# Designing a minibinder for D-ribose pyranase

The target is D-ribose pyranase from Actinomycetes.

Target sequence: MPAVPVPRSGVDAMLKLIPALLTPDLLHSLALMGHGDRLAVVDSNYPAHSRHQRVHELFGADTATATRAIMQLLPLDDFVEPAAHRMVPDGDPAFRSPSHDAFEAELSRVEGRAMTAAPIERSAFYEAAREAFAVVHTLDAVPYSCFLITKGVI

Starting binder sequence: HMSLQERLDEMSEEELRERSEEMIEAARERVEADPGNERYAEVYEAALAIYDYHEEAAAEGGEDSEEVIIYKKLIIIFLGRNGDPDLIERFINR

Predicted complex (target, then binder):
Amino acid sequence: MPAVPVPRSGVDAMLKLIPALLTPDLLHSLALMGHGDRLAVVDSNYPAHSRHQRVHELFGADTATATRAIMQLLPLDDFVEPAAHRMVPDGDPAFRSPSHDAFEAELSRVEGRAMTAAPIERSAFYEAAREAFAVVHTLDAVPYSCFLITKGVI
Amino acid sequence: HMSLQERLDEMSEEELRERSEEMIEAARERVEADPGNERYAEVYEAALAIYDYHEEAAAEGGEDSEEVIIYKKLIIIFLGRNGDPDLIERFINR
Repeated sequence: MPAVPVPRSGVDAMLKLIPALLTPDLLHSLALMGHGDRLAVVDSNYPAHSRHQRVHELFGADTATATRAIMQLLPLDDFVEPAAHRMVPDGDPAFRSPSHDAFEAELSRVEGRAMTAAPIERSAFYEAAREAFAVVHTLDAVPYSCFLITKGVI
Repeated sequence: HMSLQERLDEMSEEELRERSEEMIEAARERVEADPGNERYAEVYEAALAIYDYHEEAAAEGGEDSEEVIIYKKLIIIFLGRNGDPDLIERFINR
């Protein structure tokens, strides 16, 4: 049986992100998610392991980098508005940070149009994340760098 | 109307193997046709990285394992999202 070709072309540094960030366990979770399932991408302070069973650690990534890698496989849902949410402090729905801007830029780039993440207050985020299929835990230190992404139809 | 996920879930392991290998080959042909295109090379090398995980899973659990089947599906999804716009029509919806 012929083997799949194994060419050696350039661009090694960028392509190594797939095997390093998208671990086999994370790839498996992304494949098992159904239409409308949510993925939480959360910062270093989020209590991922104390609140969730399916947690994927992405060492060395901030949330924008993690989102860029994940969105290569995960379509955004276009049957719901909003399809993505950003965590904000309780009582401050207008709060924004640079990580929020970076996350929306990655969504916009992947979707090819202007995308926003609706604010969700921290206490409500914790409740919504209980239903997330999995949690991607990053080392992002910027406060409130937690997001929900709803999977669409491929 | 069937989504891509539903189509893939109905395919046999043999069909998934054939389709994923064909799509990887098509991605390789794009790189060869335009070797200066960094996007084509990036997509092809990323598909090979997923394929490397496929090979590791097959060595550990056998060719019929659930993990091997999942990796075949992931290769098809990745290439359909990031590769030649026609790949799904050429190989999945034919």

All structures and binding effects described here are computed predictions rather than measurements.

## Trial 1

Problem: What happens when the binder takes three swaps, Tyr51 to Met, Tyr53 to Arg and Tyr71 to Val?

Solution: It ranks worse than the start. Helices 3 and 4 give up aromatic rings, but neither design has a reliable placement on the target, so contacts cannot explain the difference.

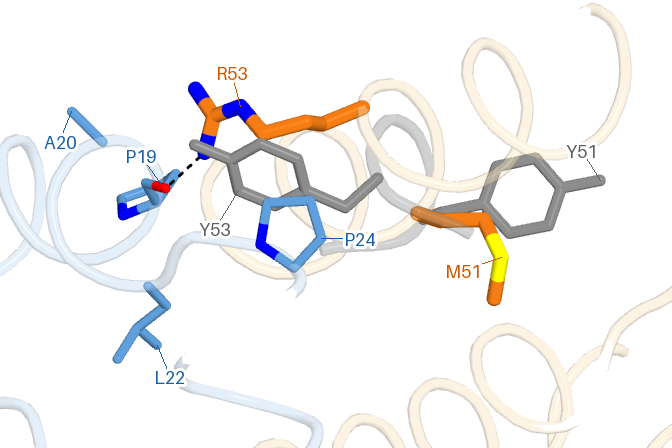
Binder swaps Tyr53 to Arg and Tyr51 to Met are overlaid, old side chains gray and new ones orange, with target Pro19, Ala20, Leu22 and Pro24 in blue. Dashes in these pictures mark polar contacts in a single prediction; some don't hold up in repeat predictions, and the text doesn't count them.

## Trial 2

Problem: What does Tyr53 to Arg do alone?

Solution: Predicted binding is weaker than for the start. This helix 3 position may prefer a ring to a flexible, charged chain, although the binder's placement remains uncertain.

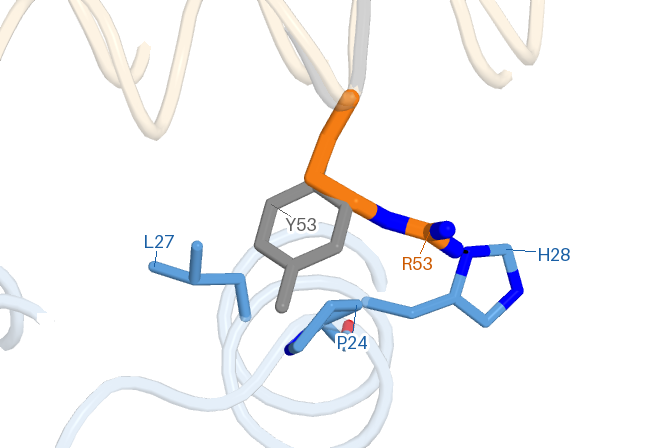
Tyr53 to Arg is overlaid near target Pro24, Leu27 and His28.

## Trial 3

Problem: How does Leu4 to Gln, in the binder's first helix, fare?

Solution: The variant ranks worse than the start. An amide replaces a hydrophobic side chain, but there is no dependable interface in which to trace the effect.

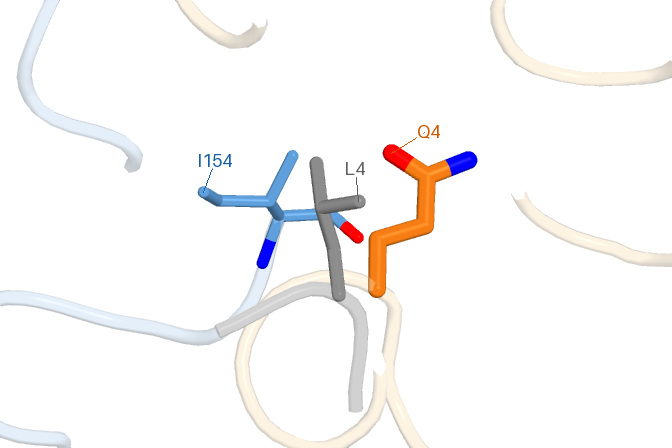
Leu4 to Gln is shown with target Ile154.

## Trial 4

Problem: What follows from Leu74 to Met and Arg81 to Ser in binder helix 4?

Solution: The modelled interaction gets weaker, so the start stays. One swap adds flexibility and the other removes a long, positive side chain. With the docking unresolved, neither can be singled out.

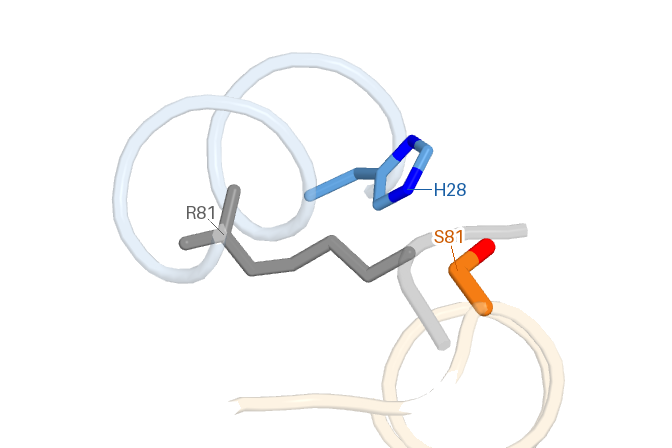
Arg81 to Ser is overlaid beside target His28.

## Trial 5

Problem: What if the binder combines Glu42 to Asn with Leu74 to Lys?

Solution: This also ranks below the start. Helix 3 loses a negative charge and helix 4 trades a hydrophobic group for a positive one, again without trustworthy contacts to interpret.

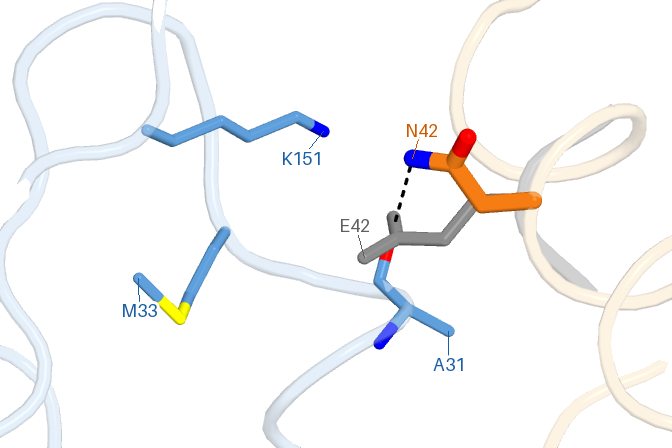
Glu42 to Asn is overlaid near target Ala31, Met33 and Lys151.

## Trial 6

Problem: How does the binder respond to Ala46 to Asn and Tyr71 to Phe?

Solution: Predicted binding is stronger, making this the best design so far. The binder now has a credible placement. On helix 3, Asn46 rests against target Ile18 and hydrogen bonds to target Gln72, which alanine's methyl group could not do. On helix 4, Phe71 meets target Pro24 and Leu27, a nonpolar patch that plausibly suits a ring without a hydroxyl. Either swap could be responsible, and both carry forward.

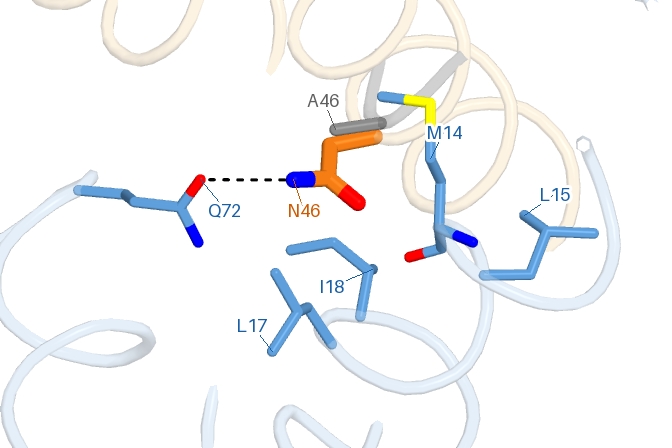
Ala46 to Asn is shown with target Met14, Leu15, Leu17, Ile18 and Gln72.

## Trial 7

Problem: What does Leu4 to Tyr do to this new binder?

Solution: It ranks worse. Leu4 forms a backbone-to-backbone hydrogen bond with target Ile154, whereas the variant has no clear placement. Tyrosine has the same backbone, so its bulkier side chain may be what unsettles the fit.

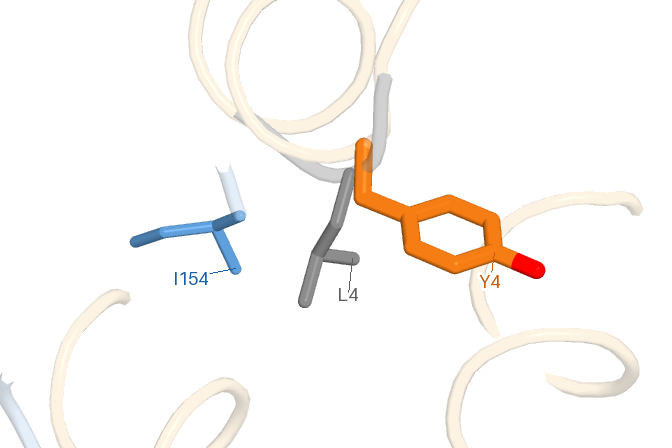
Leu4 to Tyr is overlaid on the earlier complex beside target Ile154.

## Trial 8

Problem: What comes of the binder swaps Glu25 to Ala, Asp52 to Glu and Ile70 to Thr?

Solution: Predicted binding is weaker. Positions 25 and 52 make no lasting target contact in either form, and Thr70 touches target His28 as isoleucine does. Elsewhere, binder Arg81 gains a salt bridge with target Glu111 but loses its hydrogen bond to the target backbone at Gln72, and binder Tyr53 loses its own at Pro19. The salt bridge may not repay those losses.

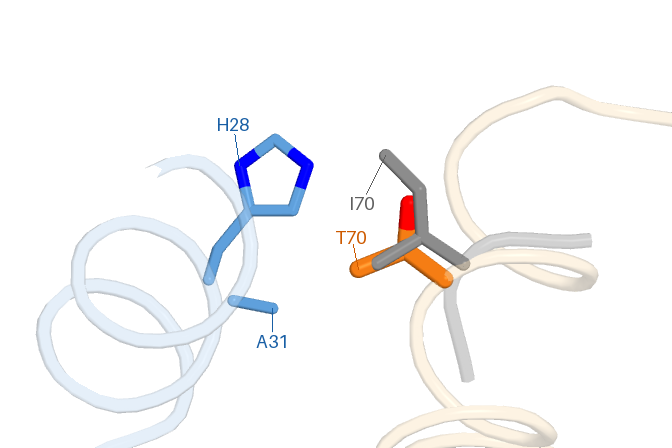
Ile70 to Thr appears with target His28 and Ala31.

## Trial 9

Problem: How do Ala41 to Phe, Tyr44 to Leu and Ile70 to Gln affect the binder?

Solution: The modelled interaction gets much weaker. Beforehand, Tyr44 lies against target Pro5 and Ile70 against target His28, while Ala41 has no consistent partner. Afterwards the binder cannot be placed reliably. Disturbed packing or added bulk at position 41 could be the cause.

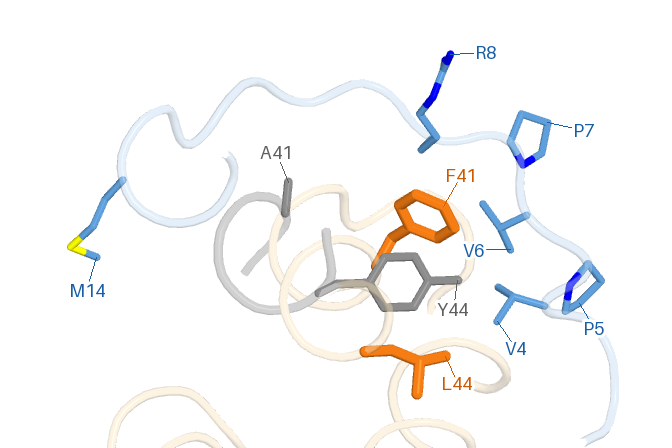
Tyr44 to Leu and Ala41 to Phe are shown with target Val4 through Arg8 and Met14.

## Trial 10

Problem: What is the effect of the binder swaps Arg39 to Phe, Phe78 to Leu and Asp84 to Pro?

Solution: The design ranks far better, and all three enter the best design so far. Phe39 on helix 3 lies against target Gln72 and Arg109, whereas arginine has no stable contact. Leu78 keeps its predecessor's partners, target Gln72 and Leu73, and loop position 84 stays out of the interface.

The binder also shifts. Its Glu42 gains a salt bridge with target Arg68 and a hydrogen bond to Gln72, and its Asn46 reaches target Leu22. These gains seem to outweigh the loss of contacts from binder Ala49 and Tyr53 to target Pro19, and from binder Arg81 to target Leu73.

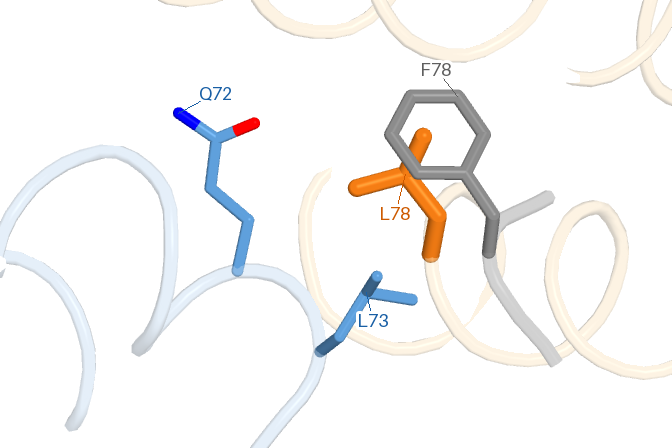
Phe78 to Leu is shown beside target Gln72 and Leu73.

## Trial 11

Problem: Where do Glu25 to Asp, Phe39 to Tyr and Asn82 to Met leave the binder?

Solution: Predicted binding is much weaker, and the placement becomes uncertain. All three original residues touch the target: Glu25 at Pro5, Phe39 at Gln72 and Arg109, and Asn82 at Gln72. Methionine's side chain cannot reproduce Asn82's hydrogen bond to the Gln72 backbone, which is one possible cause among the three swaps.

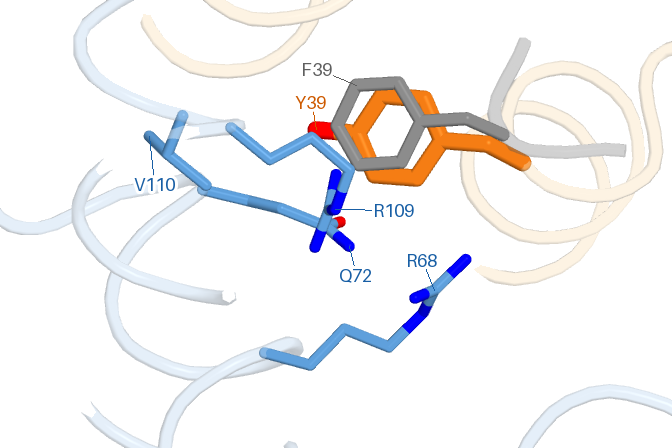
Phe39 to Tyr is overlaid on the earlier complex with target Arg68, Gln72, Arg109 and Val110.

## Trial 12

Problem: What about Asn46 to Gln and Ala49 to Asn, about a turn apart on binder helix 3?

Solution: The pair ranks worse. In a shifted complex, Asn49 touches target Ala20 and hydrogen bonds to the target's Leu22 backbone, contacts that alanine lacks. But Gln46 only grazes target Leu22 and Gln72, giving up asparagine's hydrogen bond to the latter. The shorter amide may fit better here.

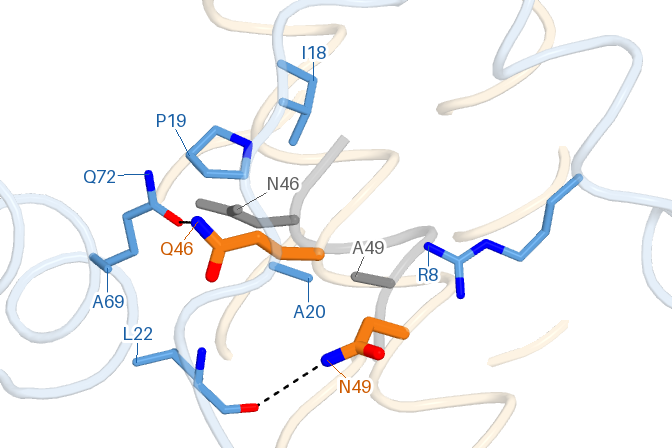
Asn46 to Gln and Ala49 to Asn appear with target residues including Ala20, Leu22 and Gln72.

## Trial 13

Problem: What happens with Phe39 to Arg, which restores the binder's original residue?

Solution: The modelled interaction gets far weaker. A ring resting on target Gln72 and Arg109 becomes a positive charge near the positive Arg109, and the binder moves. Repulsion is a likely contributor. This lone swap suggests that position 39 matters to the gain in trial 10.

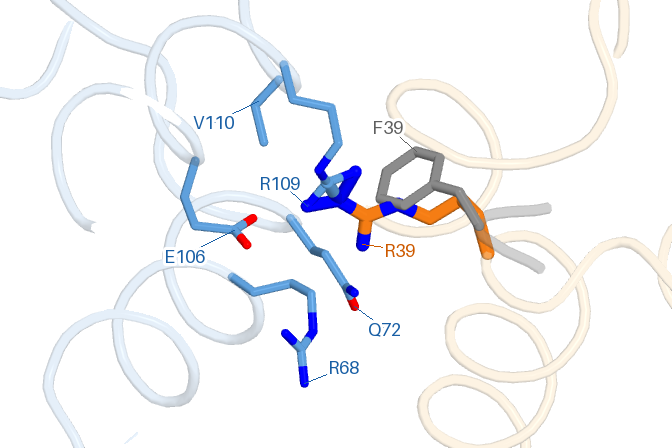
Phe39 to Arg is shown among target Arg68, Gln72, Glu106, Arg109 and Val110.

## Trial 14

Problem: How does the binder fare with Gln5 to Tyr and Glu67 to Ala?

Solution: It ranks far worse. On helix 1, Tyr5 makes fuller contact with target Ile154 than glutamine does, while position 67 has no regular partner either way. As the binder shifts, its Ala49 meets target Pro19, but its Arg81 loses the hydrogen bond to the target's Gln72 backbone. As in trial 8, that loss may count for more than the new contacts.

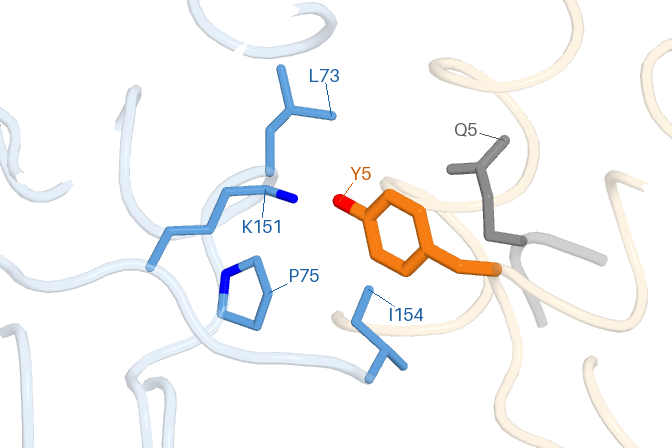
Gln5 to Tyr is shown with target Leu73, Pro75, Lys151 and Ile154.

## Trial 15

Problem: What does Glu21 to Tyr do on binder helix 2?

Solution: Predicted binding is essentially unchanged, and the swap is not kept. Tyrosine retains the contact with target Val4 and adds Ala3, but a shift brings binder Glu45 near target Asp12. Repulsion between those acids may offset the extra packing.

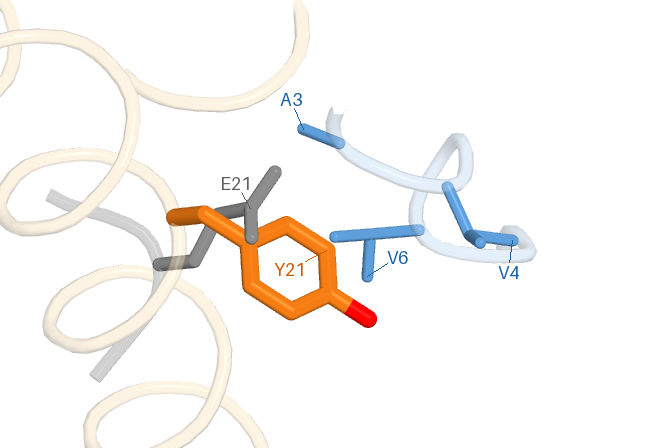
Glu21 to Tyr appears beside target Ala3, Val4 and Val6.

## Trial 16

Problem: What results from Val43 to Ser together with Leu78 to Trp in the binder?

Solution: Predicted binding is far weaker. Position 43 only brushes target Gln72 in either form, while Trp78 keeps target Leu73 but loses Gln72. The binder shifts so that its Glu42 and Arg81 lean on Gln72, and its Leu4, Ile50 and Tyr53 lose their packing against target Ile154, Leu27 and Thr23, respectively. The large indole may be prying the surfaces apart.

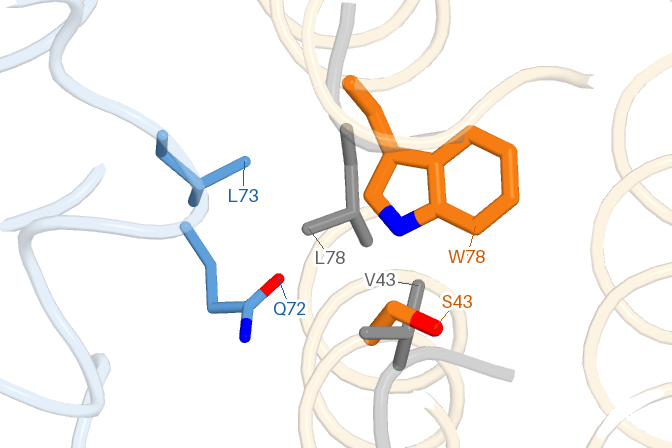
Leu78 to Trp and Val43 to Ser are shown with target Gln72 and Leu73.

## Trial 17

Problem: What does His54 to Ala do on binder helix 3?

Solution: The modelled interaction gets stronger, and this becomes the best design so far. Neither residue holds a target contact, so the effect is presumably indirect. The smaller side chain may let the helices settle differently: the binder shifts, its Glu42 meets target Ile18, and its Arg81 regains target Leu73.

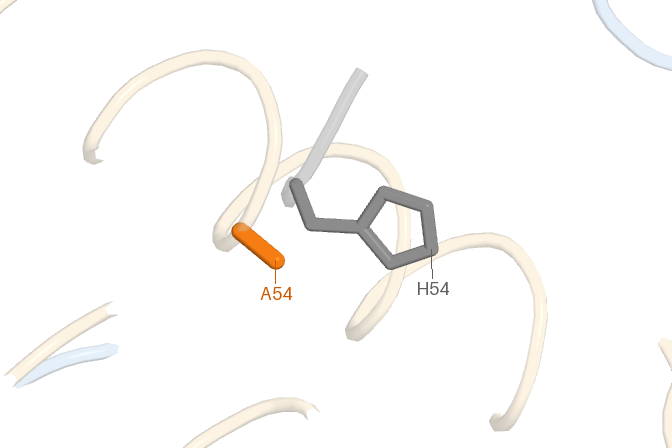
His54 to Ala is shown with no target residue close enough to draw.

## Trial 18

Problem: How do Arg28 to Ile, Phe39 to Trp and Arg81 to Phe change the binder?

Solution: It ranks far worse and no longer docks convincingly. Before the swaps, Arg28 only skims target Val4, and Phe39 skims target Arg68 and Gln72. Arg81 does much more, hydrogen bonding to the target backbone at Met71, Gln72 and Leu74 while lying against Leu73 and Pro75. A phenyl ring cannot donate those bonds, making this swap a likely cause, though it is not tested alone.

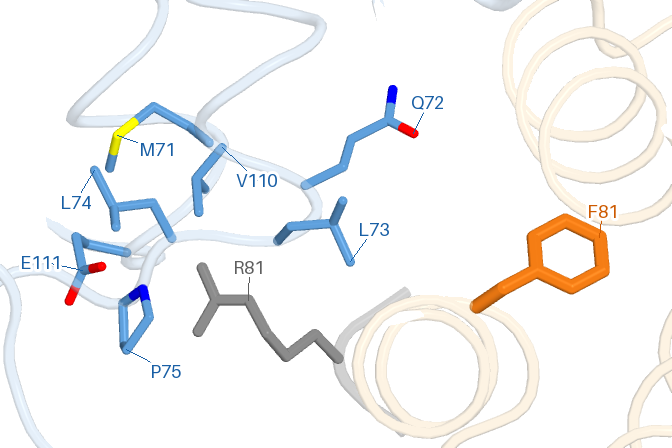
Arg81 to Phe is overlaid on the earlier complex with target Met71 through Pro75, Val110 and Glu111.

## What this target wants from a binder

The best design overall comes from trial 17 and ranks far better than the start, with a confidently predicted interface. It carries Arg39 to Phe, Ala46 to Asn, His54 to Ala, Tyr71 to Phe, Phe78 to Leu and Asp84 to Pro.

Final binder sequence: HMSLQERLDEMSEEELRERSEEMIEAARERVEADPGNEFYAEVYENALAIYDYAEEAAAEGGEDSEEVIIFKKLIIILLGRNGPPDLIERFINR

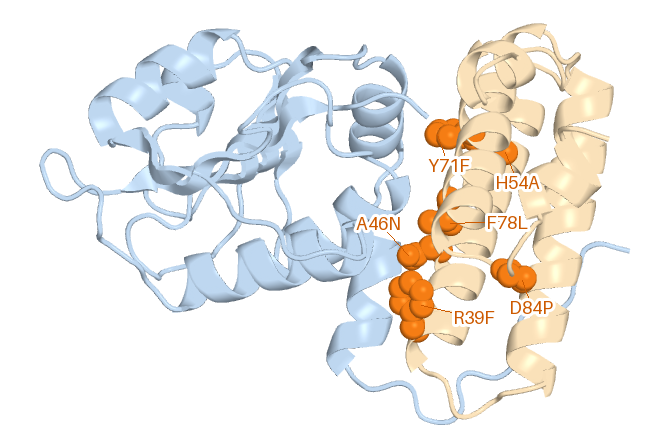
The final complex shows the target in pale blue and the binder in pale orange, with side chains changed from the start as orange spheres.

The predictions favor polar side chains gathered around target Gln72. Binder Glu42 and Asn46 hydrogen bond to that residue, while Arg81 and Asn82 bond to its backbone. Salt bridges join binder Glu42 to target Arg68 and binder Glu45 to target Arg8.

They also favor a neighboring face of aromatic and medium-sized hydrophobic residues. Binder Ile50, Tyr53, Phe71 and Leu74 surround target Leu27, and binder Leu78 covers target Gln72 and Leu73. Binder Leu4, Gln5 and Ile77 hold target Ile154, while binder Val31 and Tyr44 meet target Val6. Single swaps support Phe over Arg at binder position 39, Leu over Gln or Tyr at 4, Tyr over Arg at 53, and Ala over His at 54.

The predictions argue against a positive charge near target Arg109. Less directly, since the evidence comes from combined swaps, they discourage a longer amide at binder position 46, tryptophan at 78, and removing the hydrogen bond donors at 81 and 82. A new contact seems to offer little when it comes at the expense of the bonds around target Gln72.